# Minibinder variants against DndE

The target is the archaeal DNA sulfur modification protein DndE.

Target sequence: MKWTKLKTDISLIQVKWMLTKLKISEEMSEYLDYLSNKLGLRRNIICRLAVGRSLAEVKSVKDFKPKNSSGFEFNRYTLTGESDSIFKALINQHEGRKLTDDQYFPKFLRNHIERGVVLLYEEYEKINSPVDFLVGLVDFNKY

Starting binder: LKFSKGLTPEEKSAFINVLAEQIFGALFFPRIMTEEELKKEVRKKIEKKLKGYSPSFIKKVEKEFDKIIEKLYKRLRQ

Predicted complex (target, then binder):
Amino acid sequence: MKWTKLKTDISLIQVKWMLTKLKISEEMSEYLDYLSNKLGLRRNIICRLAVGRSLAEVKSVKDFKPKNSSGFEFNRYTLTGESDSIFKALINQHEGRKLTDDQYFPKFLRNHIERGVVLLYEEYEKINSPVDFLVGLVDFNKY
Amino acid sequence: LKFSKGLTPEEKSAFINVLAEQIFGALFFPRIMTEEELKKEVRKKIEKKLKGYSPSFIKKVEKEFDKIIEKLYKRLRQ
């Protein structure tokens, strides 16, 4: 195997790896862990619920400013699972335009997670019942 | 919910996981499917995910999801 081809392949893998990573703030990581412990759900599942919850808010997340990027790190497809194209379509619809892939990930997806986690946390604190909380999320469907 | 009373810890955990995974679909896809199409799809996923649980538990879960879906579609008509 040629040495130059191996170096090129490693560099392409590193670039792809960097393009598929999303980091959230340290504060939102703490809320996410709290919800994970209370609900008995994995972090990536709660992130998916957070996106859904954030999409119920009319305001765009285009100007959302995360406090830092020192918290949890997710791989794009571990985070979105089989639903990445669905999340992208829903986020495009929410913005009223077609985002480029670079706009959708990581910025808009991250911003929806960040906003959604706060909303989920606040709502769980009012309900304090995992089942009642989750069932109540259906009430945010405006479509 | 009254539904969760009398469930084993394992059954409660299974129900919570199914509920979390299906809430995303119920939030965003009712306008793509009819109410009956969504009920049918959710029942398929419930039966697949809860394979090995008692038939009475699976039936209870399916009935609870039917209620959630009916409530969602009632809101959309208003």

All structures and changes in binding described here are predictions, not measurements.

## R31K

In the starting binder, the first template, loop residue R31 hydrogen-bonds to target Q93 and rests against Y143. The predicted affinity of the R31K candidate, set against the template, comes out even, and the change is not kept. Lysine holds no lasting contact, suggesting that arginine's interactions contribute little.

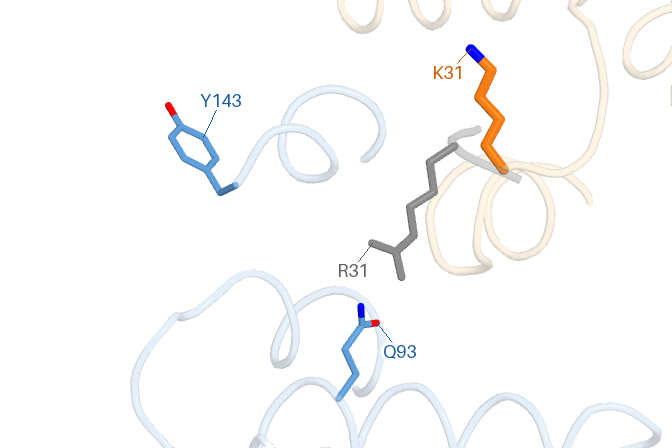
R31K beside target Q93 and Y143, with the old side chain gray, the new one orange and target residues blue. Each close-up shows one of several predicted models, with close polar atoms joined by dashes; the text counts only contacts that most of the models share.

## L1Y + L19Y + F28P

Binder L1 meets target V131 and D132; on helix 2, L19 touches target V131, L134 and V135, and F28 touches target G52, L55 and L90. This candidate is predicted to bind less avidly than the template. It has no reliable placement. Proline may distort the helix, or either tyrosine may fit poorly.

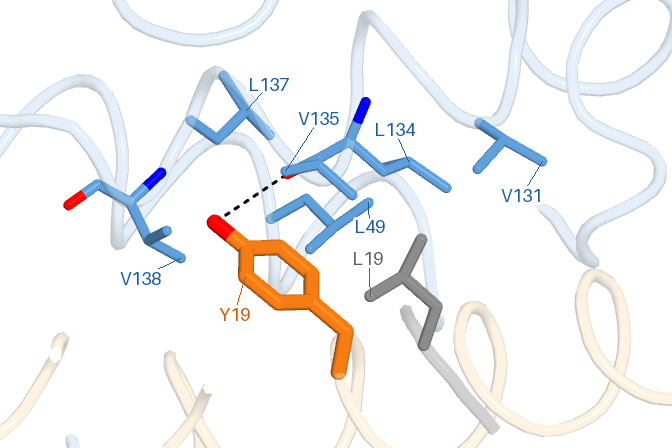
L19Y among target V131, L134 and V135.

## N17Y + E21L + P30Y

Binder N17 grazes target G40 and L41, and P30 brushes target N141, while binder E21 has no regular partner. The predictions make this candidate a heavy loser for binding. Its docking is uncertain, and the sparse original contacts do not explain so large a drop.

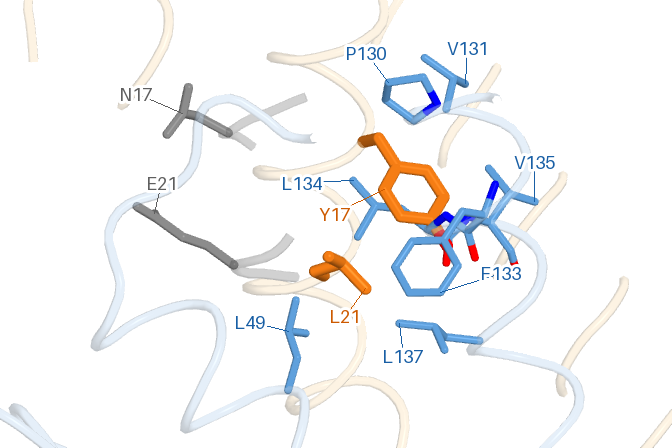
N17Y and E21L, overlaid on the template's pose, with target L49, V131 and L134.

## L27N + F28S

At the end of binder helix 2, L27 touches target N141 and shares a backbone hydrogen bond with it, while F28 covers target G52, L55 and L90. Introduced together, these changes impair predicted binding. No dependable complex emerges; two small polar side chains may leave this largely nonpolar patch poorly covered.

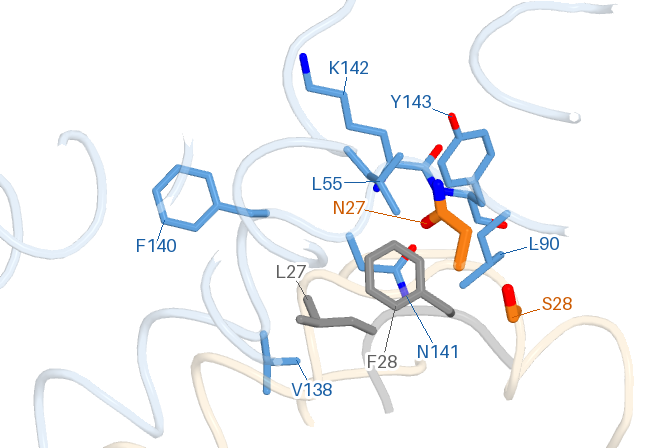
L27N and F28S, overlaid on the template's pose, with target L55, L90 and N141.

## S4L + Q22G + L27Q

Binder S4 and Q22 lack stable contacts, whereas L27 lies against target N141. The candidate's computed affinity comes out behind the template's. Its position is unresolved. Glycine could loosen helix 2, but the loss cannot be assigned to one change.

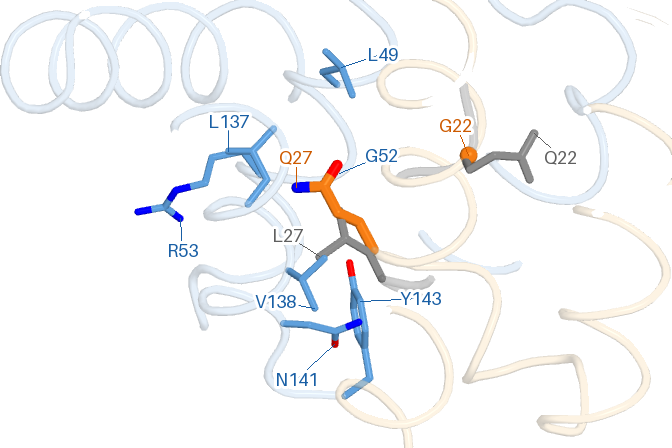
L27Q and Q22G with target G52, L137, V138 and N141.

## R75E

On binder helix 4, R75 hydrogen-bonds to the backbone of target V138, D139 and N141. R75E is expected to bind less avidly than the template. The new geometry is uncertain, but glutamate cannot donate those bonds and probably repels target D139.

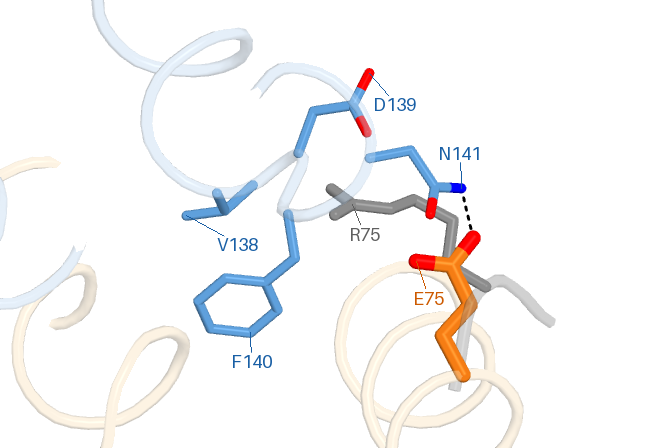
R75E beside target V138, D139 and N141.

## A20E

A20, on binder helix 2, nestles against target L41 and L134. A20E counts as a loser for predicted binding. The candidate finds no convincing fit, plausibly because a longer, charged side chain is costly to bury between leucines.

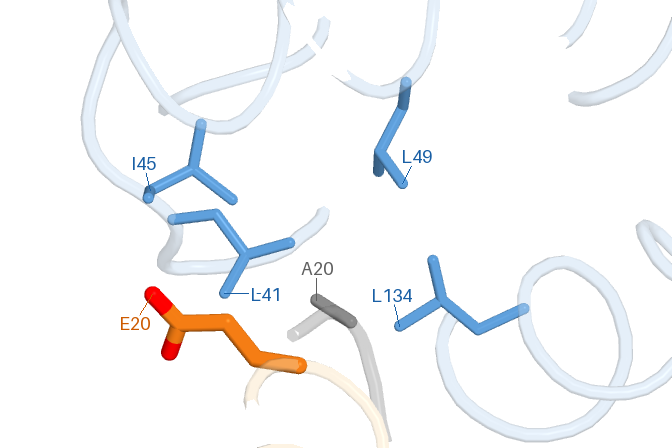
A20E with target L41, I45, L49 and L134.

## L19V + F29D + I68L

Binder L19 contacts target V131, L134 and V135, loop residue F29 meets target I86, and I68 on helix 4 meets target V135. Together the changes weaken modelled binding. New contacts cannot be trusted. Aspartate beside a hydrophobic residue, or valine's shorter reach, could be responsible.

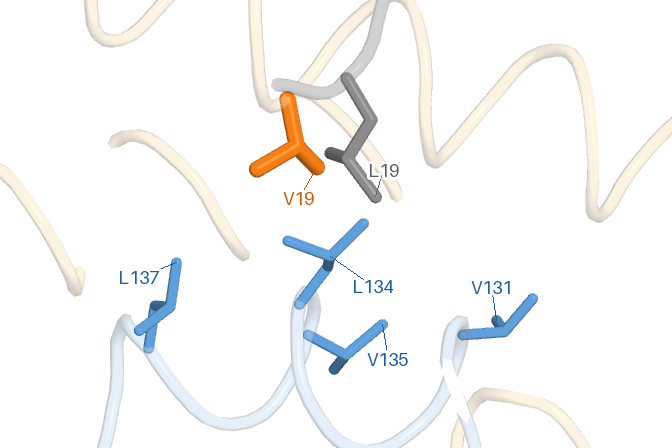
L19V with target V131, L134 and V135.

## F24L + A26M + L27Q

Binder F24 leans on target F87, while A26 and L27 make backbone hydrogen bonds with target N141. The candidate's predicted affinity comes out far ahead, and it becomes the template.

L24 still meets target F87, M26 reaches target V138, and Q27 hydrogen-bonds to the backbone of target L137 while touching V138 and N141. Some contacts disappear, including binder K71's salt bridge to target D139. Added nonpolar contact and an amide paired with backbone may outweigh these losses, though no change is isolated. L27Q also appears in an earlier losing candidate, so the accompanying changes matter.

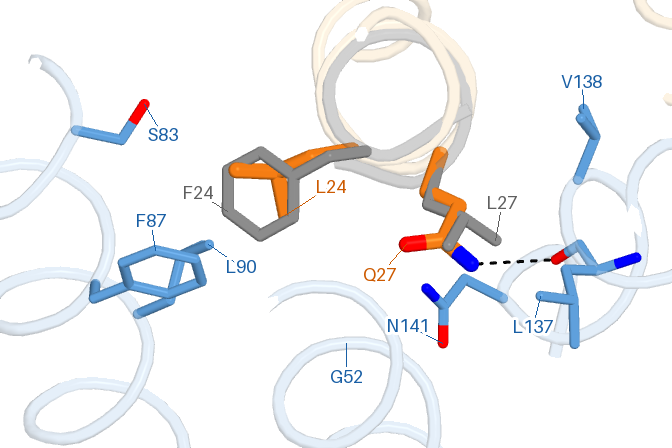
L27Q and F24L with target F87, L137, V138 and N141.

## S4V

S4, on binder helix 1, has no consistent contact with the target. S4V is predicted to bind more avidly than the template and is carried forward. Valine reaches target V131, probably extending the hydrophobic cover that binder L1 and I16 give that residue.

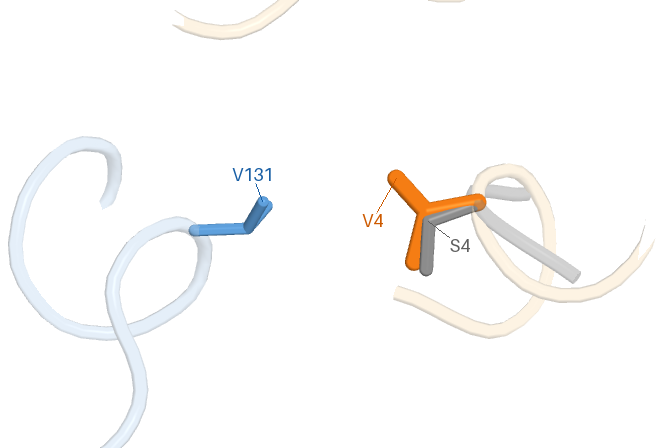
S4V beside target V131.

## L72V + R75K

On the template's helix 4, L72 touches target V138, and R75 now forms a salt bridge with target D139. The pair is a predicted winner for binding and joins the template. V72 and K75 preserve those interactions, and binder Q27 picks up contact with target N141. The shorter side chains may let this region settle better, though the contacts offer little explanation.

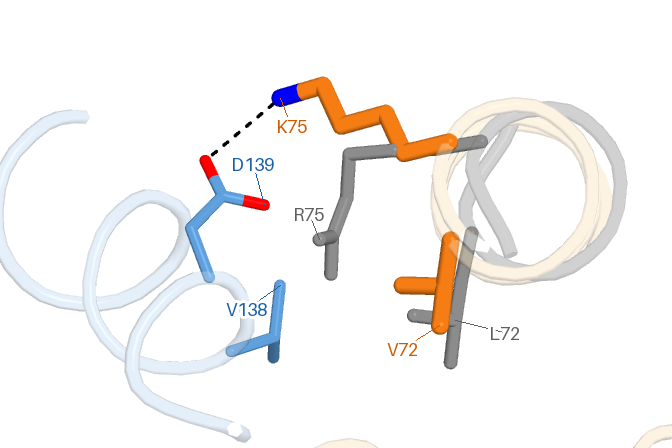
R75K and L72V with target V138 and D139.

## F28V

Binder F28 spans target G52, L55 and L90. F28V has essentially no effect on predicted binding, so the template retains phenylalanine. Valine reaches only target L90, but binder I23 gains target L134, and Q27 trades a hydrogen bond to the backbone of target G52 for one to L137. These adjustments may offset the missing ring.

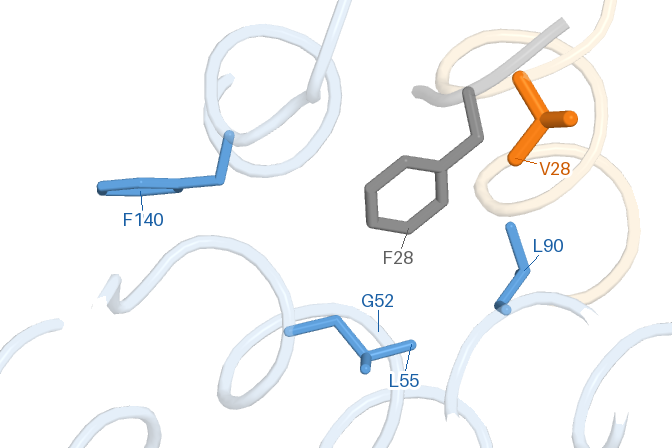
F28V with target G52, L55 and L90.

## Q27R + F28H

In the template, Q27 hydrogen-bonds to the backbone of target G52 and F140, and F28 lies over target G52, L55 and L90. This candidate's modelled affinity falls behind. Arginine bonds to the backbone of target D139 instead, histidine touches only target L90, and binder I68 and V72 lose their contacts. Arginine may be too long for glutamine's site, although histidine could share responsibility.

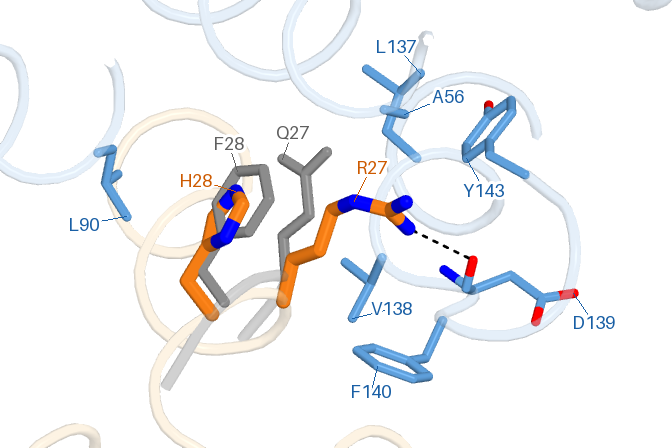
Q27R and F28H with target L90, D139 and F140.

## Q27F

Besides its hydrogen bonds, binder Q27 fits closely against target G52, V138, F140 and N141. Q27F is expected to bind far less avidly than the template. The ring touches target G52 and L137 without hydrogen bonding, and binder M26 lets go of target V138. Hydrophobic bulk apparently cannot replace an amide here.

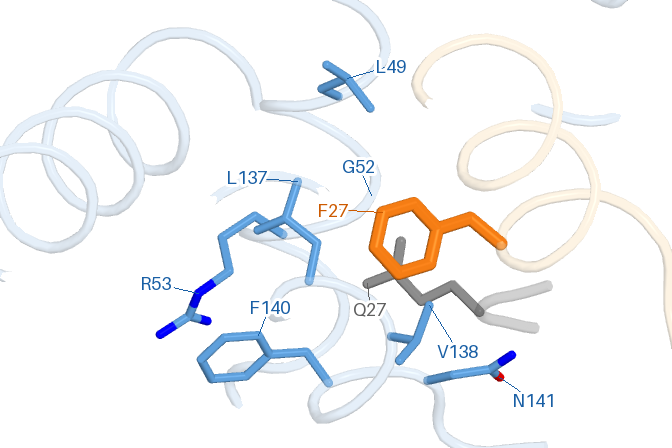
Q27F among target G52, L137, V138 and F140.

## I16L + L19Q

On binder helix 2, I16 bridges target L41 and V131, and L19 meets target L134 and V135. The pair rates as a major loser for computed binding. No trustworthy arrangement results. Polar glutamine facing hydrophobic residues is a likely cause, though leucine's different branching may contribute.

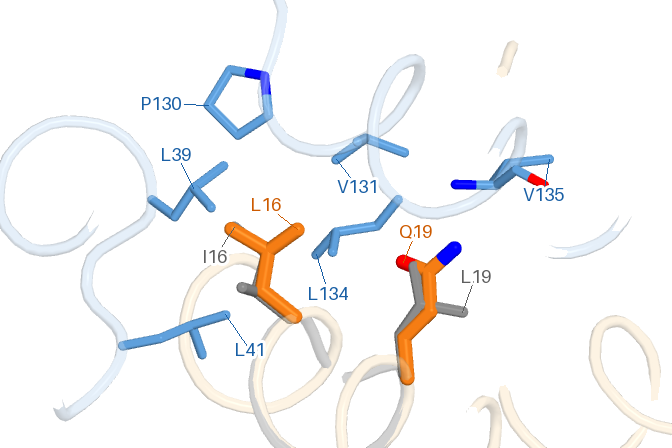
I16L and L19Q with target L41, V131, L134 and V135.

## Q27D

Binder Q27 offers its amide to the backbone of target G52 and F140. Introducing Q27D greatly impairs predicted binding. Aspartate forms a salt bridge with target K142 instead, and binder F28 loses target G52 and L55. The new charge pair seems poor compensation for a side chain that is shorter and cannot donate hydrogen bonds.

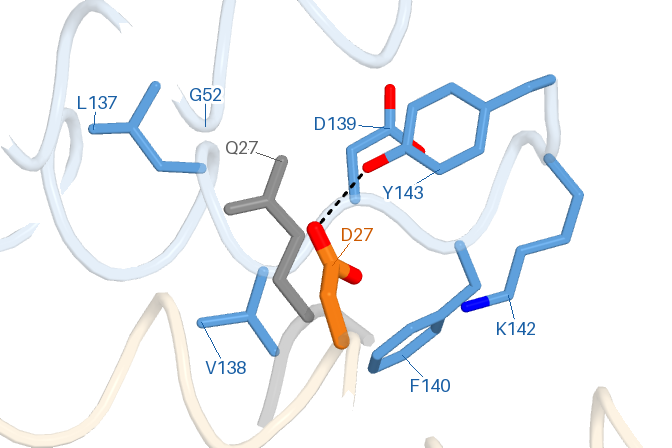
Q27D with target G52, F140 and K142.

## F15S + N17H + L19F

Binder F15 skims target V131, N17 lightly touches target G40 and L41, and L19 sits against target L134 and V135. The candidate is expected to bind less tightly than the template. H17 engages target L41 and F19 adds target V131, but binder L1 and I16 lose that valine. The ring may displace its neighbours, though the effect of F15S cannot be separated.

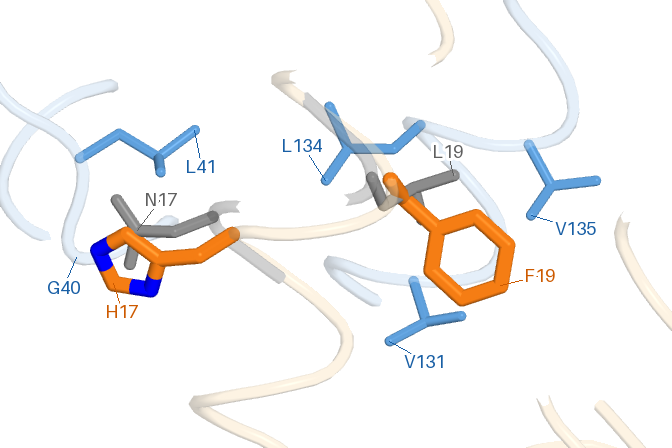
L19F and N17H with target L41, V131, L134 and V135.

## I23Y

I23, on binder helix 2, lies between target L49 and V138. I23Y is a predicted loser for binding by a wide margin. Tyrosine adds contacts with target G52 and L137, including a hydrogen bond to the latter's backbone, while binder Q27 loses its bond to target G52. The larger residue probably intrudes on glutamine's site.

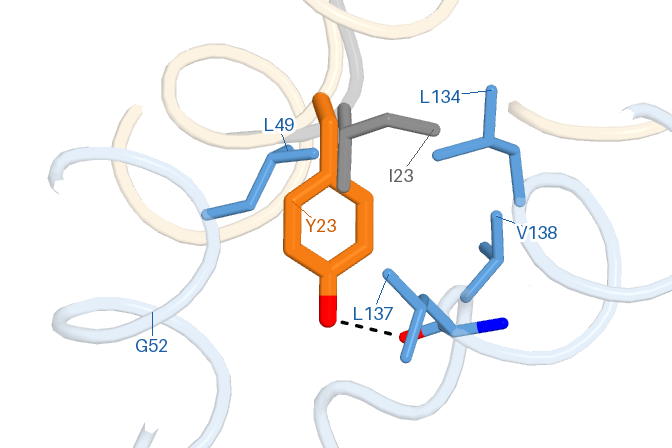
I23Y among target L49, G52, L137 and V138.

## What DndE wants from a binder

The best design carries S4V + F24L + A26M + L27Q + L72V + R75K and is predicted to bind far better than the start, with a confidently modelled interface.

Final binder: LKFVKGLTPEEKSAFINVLAEQILGMQFFPRIMTEEELKKEVRKKIEKKLKGYSPSFIKKVEKEFDKIIEKVYKKLRQ

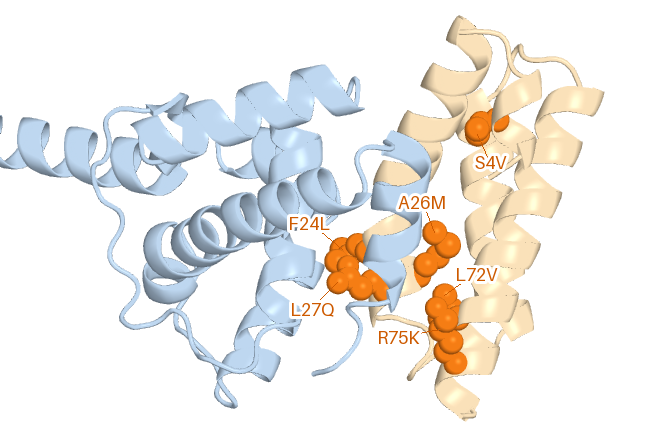
The whole final complex, with the target pale blue, the binder pale orange and side chains that differ from the start as orange spheres.

The predictions favor a hydrophobic face on binder helix 2, built from modestly sized side chains. I16, L19, A20 and I23 cover target L41, L49, V131, L134, V135 and V138, and valine at binder position 4 extends that surface. Binder L24, F28 and F29 cover the patch around target I86, F87 and L90, with valine tolerated at 28.

At binder position 27 they favor glutamine, whose neutral amide reaches the target backbone. Nearby, binder M26 and V72 supply nonpolar contact with target V138, I68 meets target V135, and a positive residue at 75 complements target D139.

Single changes argue against acidic residues at binder positions 20, 27 and 75, and against aromatic bulk at 23 or 27. Replacing binder L19 also looks unfavorable, though that evidence comes only from combined changes.